Editing a nanobody against NAC domain-containing protein 79-like

The surface covered by this nanobody centred on a target helix bearing an arginine, a phenylalanine and a tryptophan, and extended over nearby loops and a strand. The target was NAC domain-containing protein 79-like, from the plant family Rubiaceae. All structures and outcomes here were computed by a prediction model rather than measured, and real binding may differ.

Target sequence: MRFRPTDEELIRDYLRLRFWDLPITPAGIINDENVYNYPPDLLRKRWCGHDDRRMYFFTNLEMKDKSIINARHSVGEVGYWKATQAQAKITKNHPTLGTKTPLSYYKFVLDKNGKKVGRKQNWLMQEYTLPDNRSLDGELVLCVVYSHEKGKKKLPS

Starting nanobody: EVQLVESGGGLVEAGGSLRLSCVASGLIPNPKVMAWFRQVPGQEREFVSHISKKDSQPYYADSVKGRFTISRDNAKNAMYLQMNELKPDDTAVYYCAAPATDIDSEGPTTYRKFWGQGTQVTVSS

Predicted starting complex, target first:
């Protein structure tokens, strides 16, 4: 059995419930983890789920960088997540159910001149948020982390 | 101290209407979002509706959409739920909830969720 919630389901049945501290069924299907504390390879080791292609985490964003266009979510000194597009609204006969933001992972490497540069990796993330729950003090988000292998057919469902 | 007080519940025949109220006391700033939930004994609380302070755009669970209308009065720090075309399946205890700051509290209490004690709604067939 595959766990493949839609965008609407992720907001309605998981993120909203977690925000209000309500039980999620089944318990533990989405892990509580700050995804920005670990590179994706280490997140894989901490992931406790059935689908080895997609990892699902609740993350509480504690700090934010007001530089929205070029915002980086640093992962220690080893890399960062960078938004690839602006937030997209998730709407279905409603003004706004929630939003999602795609991000790509970059690993720090040295170029031939010894300068520290980011090298795009095969790790992607969708970061989901609730409407009007953003604050400067913190924000609960749901993160879907997966790899996109070059030249390979995308995973079905 | 922060309190959310629901009122307006009662017994009503199917097809009837009720208006629930929720008044927040002890809050200085109006909450960014307020919500209604309902619960049948032995079941988990079910989301009904929410409304934000910022743009006042409501959202409804599919089971109540078109029949229920949520609103809020920021000046009175109050939220309302107009329930029309009530069905026996709407029978539940209705709870008001908000993420709010306790005015007597110090520290990072802005992330707490406060729940009212609930008001019973019973819809007879």
């Amino acid at each position: 059995m595959r766990f493949r919630p839609t965008d609407e389901e992720l907001i309605r049945d998981y993120l909203r419930l977690r925000f209000w501290d309500l039980p999620i069924t089944p318990a533990g299907i989405i892990n509580d983890e700050n995804v920005y504390n670990y590179p994706p390879d280490l997140l894989r080791k901490r992931w406790c789920g059935h689908d080895d292609r997609r990892m699902y985490f609740f993350t509480n964003l504690e700090m934010k960088d007001k530089s929205i266009i070029n915002a980086r979510h640093s992962v220690g000194e080893v890399g960062y997540w960078k938004a690839t597009q602006a937030q997209a609204k998730i709407t279905k006969n409603h003004p706004t159910l929630g939003t999602k933001t795609p991000l790509s992972y970059y690993k720090f490497v040295l170029d031939k001149n010894g300068k520290k540069v980011g090298r795009k990796q095969n790790w992607l993330m969708q970061e989901y948020t609730l409407p009007d729950n953003r604050s400067l003090d913190g924000e609960l988000v749901l993160c879907v982390v997966y790899s996109h292998e070059k030249g390979k057919k995308k995973l079905p469902s | 101290e922060v309190q959310l007080v629901e009122s307006g519940g009662g017994l009503v025949e199917a097809g009837g209407s009720l208006r629930l109220s929720c008044v927040a006391s002890g809050l200085i700033p109006n909450p960014k979002v307020m919500a209604w939930f309902r619960q049948v004994p032995g079941q988990e609380r079910e989301f009904v509706s929410h409304i934000s302070k910022k743009d006042s755009q409501p959202y409804y669970a599919d089971s109540v959409k078109g029949r229920f209308t949520i609103s809020r009065d920021n000046a009175k720090n109050a939220m309302y739920l107009q329930m029309n075309e009530l069905k026996p399946d709407d029978t539940a205890v209705y709870y008001c909830a908000a993420p709010a700051t306790d005015i007597d509290s110090e520290g990072p209490t802005t992330y707490r969720k406060f729940w009212g004690q609930g008001t019973q709604v019973t819809v007879s067939s």

Residues are numbered sequentially along each chain, not by an antibody scheme. At the start, target Trp20 was surrounded by binder Val33, Ala35, Phe37, Ala97, Pro99, Lys113 and Trp115. Each design was made from the best one so far, called the template, and compared with it.

The first design changed proline 99 to alanine in the binder's CDR3, where the proline had rested against target Phe19 and Trp20. Predicted affinity was higher, and this design became the template. Alanine kept the contacts with both aromatic residues, so its small methyl group may simply have fitted beside them more easily than the proline ring.

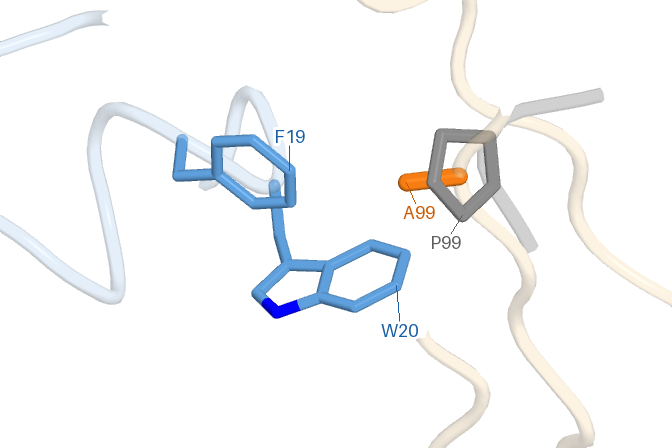
Proline 99 to alanine, with the old side chain in gray, the new one in orange, and target Phe19 and Trp20 in blue. Each close-up shows one of several predicted models, with close polar atoms joined by dashes; only those that persist from model to model count as bonds in the text.

Next door in CDR3, the edit was alanine 98 to tryptophan, at a position that only grazed target Trp20. The design was about level by the score, and the template stayed. Tryptophan made no closer contact, while binder Asp62 lost a salt bridge to target Lys92 and binder Lys113 stopped packing against target Phe19.

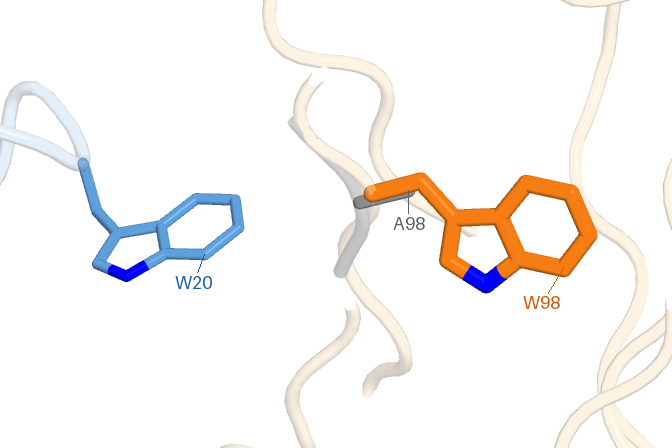
Alanine 98 to tryptophan, beside target Trp20.

The same lightly touching position was then edited from alanine 98 to leucine. Predicted affinity hardly moved, and alanine was retained. Leucine also just brushed target Trp20, although binder Tyr59 gained contact with target Pro95. The side chain at 98 probably pointed away from the interface, where extra bulk would offer little.

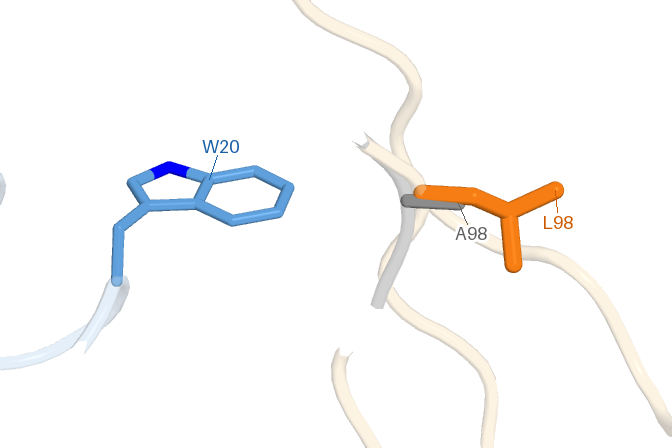
Alanine 98 to leucine, beside target Trp20.

One design combined valine 33 to proline in CDR1, serine 52 to threonine and proline 58 to phenylalanine in CDR2, and lysine 113 to aspartate in CDR3. Val33 had leaned on target Trp20, while Ser52 and Pro58 had skimmed target Asp132 and Pro95, respectively. Lys113 had lain against target Phe19 and Trp20, hydrogen bonded to the Phe19 backbone and formed a salt bridge with target Asp21. The result was a far poorer predicted binder and was dropped. The model could not place it reliably. Aspartate would lack lysine's reach and put a negative charge near Asp21, but no single edit could be blamed.

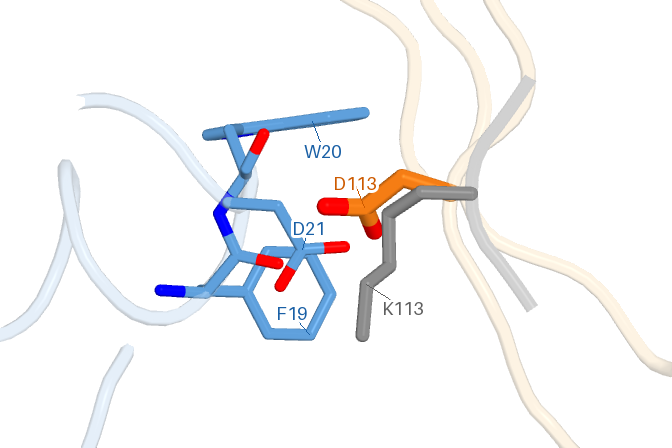
Lysine 113 to aspartate, with the variant laid onto the template's pose near target Phe19, Trp20 and Asp21.

Another design changed alanine 97 to aspartate, at a CDR3 position that sat against target Trp20. Predicted affinity was much lower, so the template stood. No trustworthy binding arrangement emerged. A likely cause was the cost of stripping water from a charged group and pressing it against the tryptophan in a tight, nonpolar space.

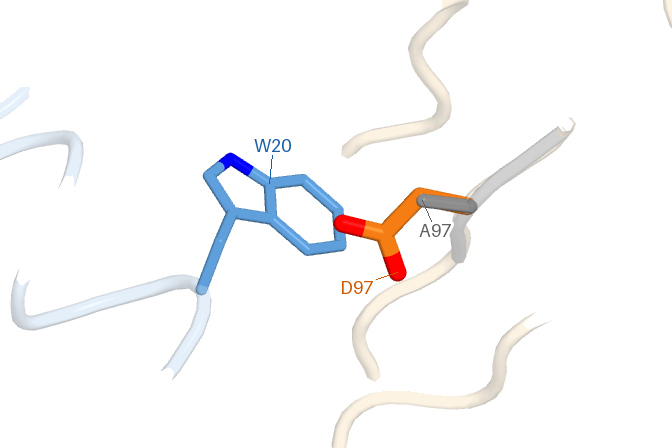
Alanine 97 to aspartate, with the variant laid onto the template's pose near target Trp20.

Further along CDR3 came threonine 109 to serine. The threonine's backbone had hydrogen bonded to the backbone of target Gly138. The design was roughly equal by the score and was not adopted. Serine bonded to the backbone of target Asp137 instead, apparently trading one polar contact for another of similar worth.

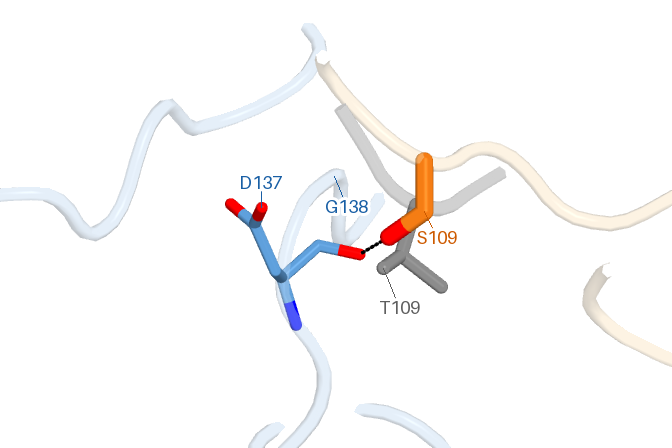
Threonine 109 to serine, with target Asp137 and Gly138.

The edit of alanine 99 to isoleucine returned to the binder residue lying against target Phe19 and Trp20. This design was far inferior by the score, and alanine stayed. Its position on the target was uncertain. With alanine ahead of proline and isoleucine far behind alanine, the space probably had little room for a branched side chain, however hydrophobic.

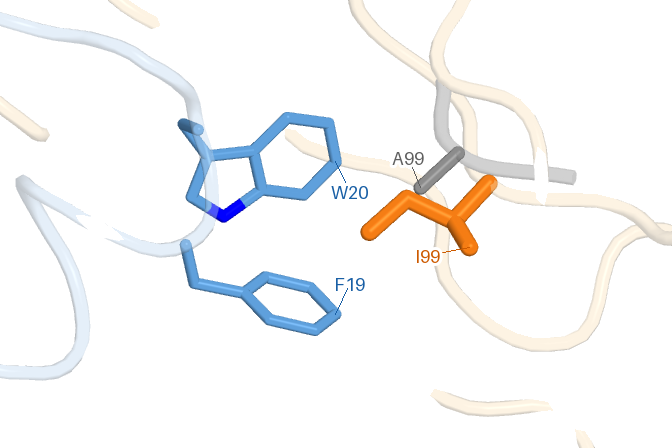
Alanine 99 to isoleucine, with the variant laid onto the template's pose near target Phe19 and Trp20.

The next design spanned the three CDRs, with alanine 35 to tryptophan, lysine 54 to tyrosine, threonine 109 to histidine and lysine 113 to valine. On the target, Ala35 had contacted Trp20, Lys54 had grazed Asn133, Thr109 had bonded to the Gly138 backbone, and Lys113 had engaged Phe19, Trp20 and Asp21. Predicted affinity was far lower, and none of the edits was kept. The model found no dependable complex. Crowding at 35 and loss of the lysine's bonds at 113 were plausible causes, though neither was tested alone.

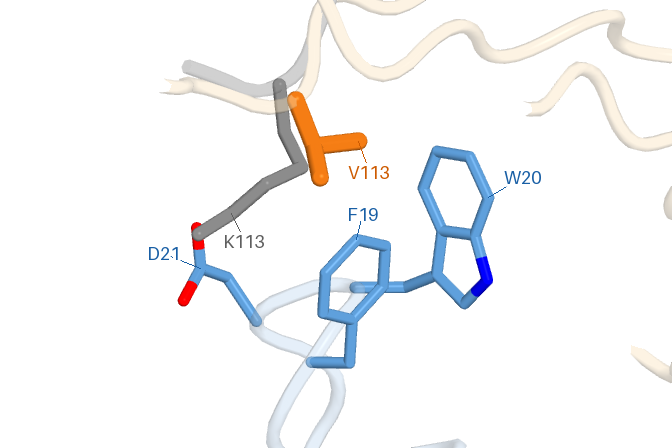
Lysine 113 to valine, with the variant laid onto the template's pose near target Phe19, Trp20 and Asp21.

In CDR3, proline 108 to tyrosine replaced a residue that had only slight contact with target Asp137. This gave a better predicted binder, which became the template. Tyrosine lay against target Lys64. Elsewhere, binder Lys32 gained a salt bridge to target Asp137, and binder Tyr59 and Ile103 met target Pro95 and Lys66, respectively, while binder Lys113 lost its packing against target Phe19. A longer side chain may have helped by reaching the Lys64 loop, and removing proline may also have let CDR3 settle differently.

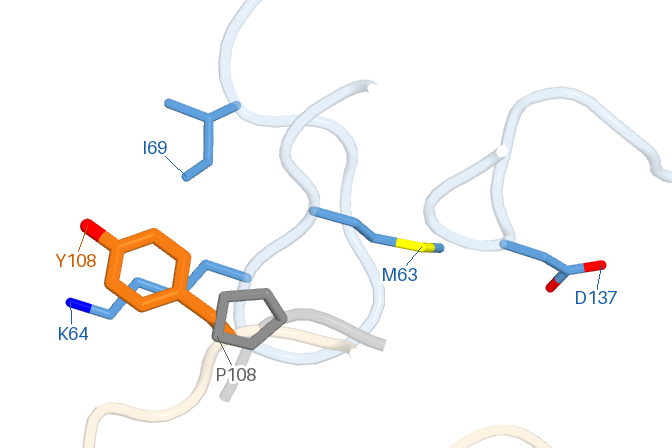
Proline 108 to tyrosine, with target Met63, Lys64, Ile69 and Asp137.

Tyrosine 108 to aspartate then replaced the ring lying against target Lys64 with a short acid. The design was inferior by the score, so tyrosine remained. Aspartate formed a salt bridge with Lys64, but the bridge from binder Lys32 to target Asp137 disappeared, as did the contacts of binder Glu44 with target Pro23 and binder Ile103 with target Lys66. Surface charge pairs often contribute little in water, and this one apparently did not repay the losses.

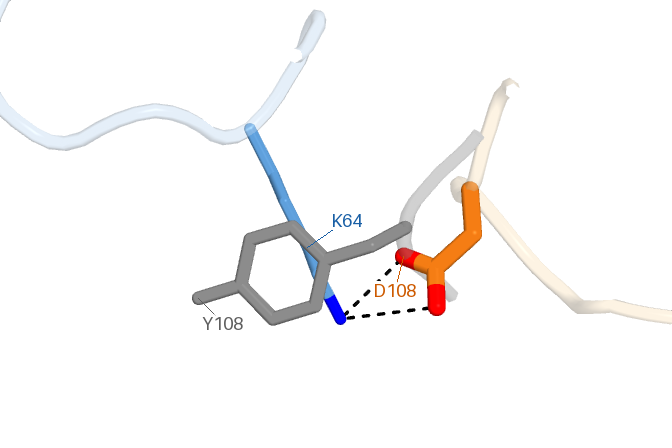
Tyrosine 108 to aspartate near target Lys64, with the old binder laid onto the new pose.

A further design combined lysine 32 to arginine in CDR1, proline 58 to threonine and tyrosine 59 to leucine in CDR2, and tyrosine 111 to threonine in CDR3. On the target, Lys32 had touched Asn133 and paired with Asp137, Pro58 had skimmed Pro95, and Tyr59 had covered Pro95 and Leu97. Tyr111 had rested on target Phe19 and hydrogen bonded to target Asn133. The combination was superior by the score and became the template. Leu59 and Thr111 kept the contacts with target Leu97 and Phe19, respectively, but Arg32 made only glancing contacts, Thr58 had no consistent partner, and binder Ile103 left target Lys66. These contacts did not explain the gain, and no edit could be credited individually.

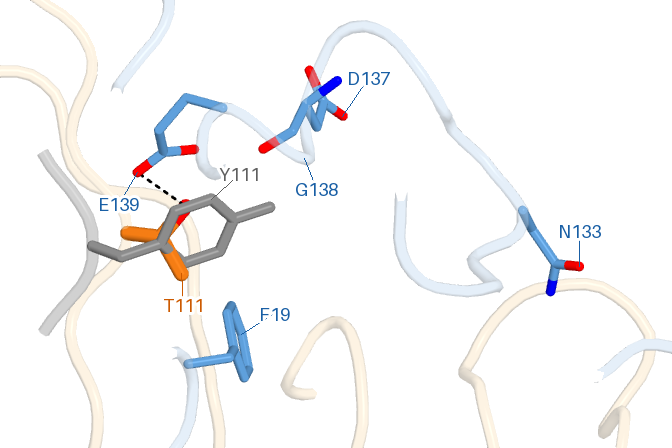
Tyrosine 111 to threonine, with target Phe19, Asn133, Asp137, Gly138 and Glu139.

In CDR2, lysine 53 to glutamine removed a positive charge from a residue that had brushed target Arg134. Predicted affinity was essentially unchanged, and the template was kept. Glutamine made no lasting contact with the target, suggesting that any repulsion between the lysine and arginine had mattered little.

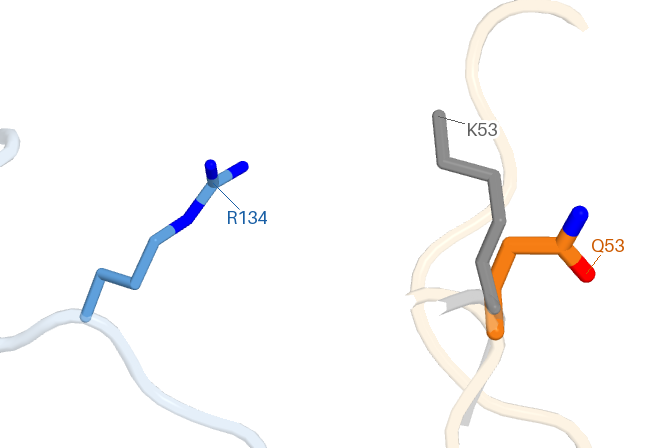
Lysine 53 to glutamine, near target Arg134.

Alanine 98 to tryptophan was tried again on this newer template, where the alanine still only grazed target Trp20. It gave a comparable predicted binder and was not carried forward. The new tryptophan remained marginal to the interface, and a contact gained between binder Arg32 and target Leu136 brought no evident benefit.

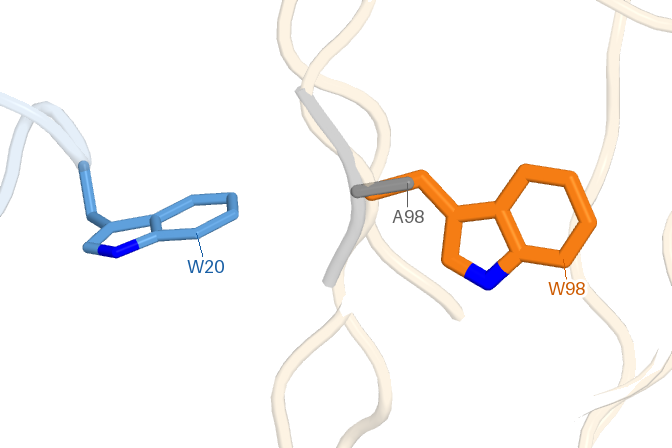
Alanine 98 to tryptophan, shown with target Trp20.

Another design changed tyrosine 108 to lysine, where the binder's ring now lay against target Lys64 and Ile69. By the score it was neither superior nor inferior, and tyrosine was retained. Lysine merely skimmed target Asp137, and backbone hydrogen bonds from binder Gly107 to target Asp65 and binder Thr109 to target Met63 were lost. The contacts did not account for this tolerance, but the aromatic ring was evidently not essential in this template.

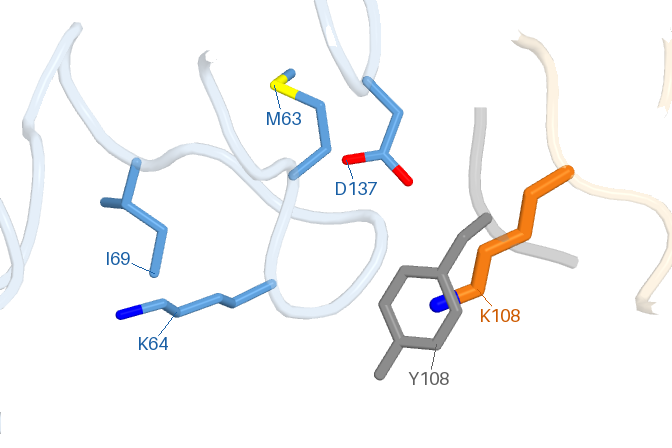
Tyrosine 108 to lysine, with target Met63, Lys64, Ile69 and Asp137.

Threonine 101 to glutamate altered a CDR3 residue in faint contact with target Asp137. Predicted affinity stayed about the same, and the edit was left out. Glutamate only brushed target Leu136, so the position was probably too peripheral for its charge to matter.

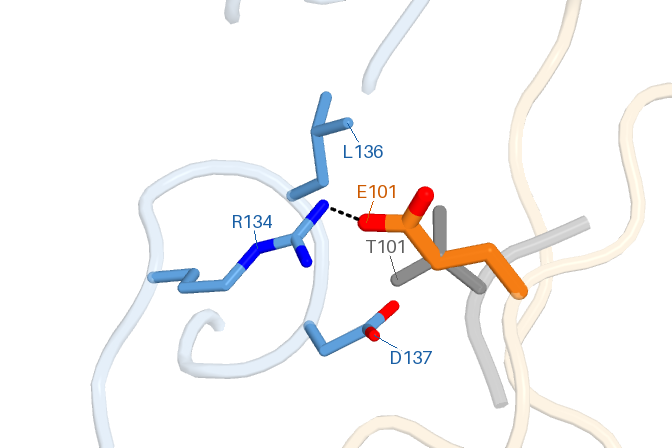
Threonine 101 to glutamate, with target Arg134, Leu136 and Asp137.

The best design overall carried lysine 32 to arginine, proline 58 to threonine, tyrosine 59 to leucine, proline 99 to alanine, proline 108 to tyrosine and tyrosine 111 to threonine. It was a far better predicted binder than the starting nanobody, and its interface was modelled with confidence.

Final nanobody: EVQLVESGGGLVEAGGSLRLSCVASGLIPNPRVMAWFRQVPGQEREFVSHISKKDSQTLYADSVKGRFTISRDNAKNAMYLQMNELKPDDTAVYYCAAAATDIDSEGYTTTRKFWGQGTQVTVSS

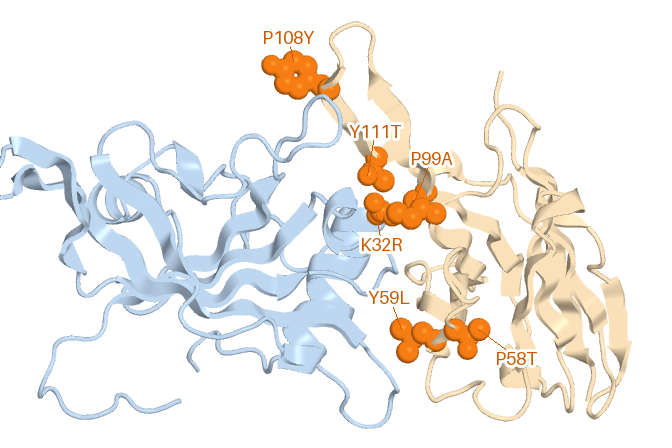
The whole final complex, with the target in pale blue, the binder in pale orange and the side chains that differ from the start as orange spheres.

Against this target, the predictions favored a close, nonpolar fit around target Phe19, Trp20 and Leu22. The binder supplied it with small side chains at Val33, Ala35, Ala97 and Ala99, flanked by aromatic Phe37 and Trp115. Binder Thr111 also touched target Phe19, and Lys113 offered a long side chain that both packed there and hydrogen bonded to the target backbone. Around this core, binder Phe47 met target Arg16, binder Leu59 met target Leu97, and binder residues 107 to 109 ran along the target loop from Met63 to Asp65.

At binder position 108, the predictions preferred tyrosine to proline or aspartate, with lysine doing about as well as tyrosine. They were indifferent to the single edits tried at 53, 98, 101 and 109. They weighed most heavily against disturbing the pocket around target Trp20, whether by an acid at 97, a bulky branched residue at 99, or combinations that replaced Lys113 along with Val33 or Ala35.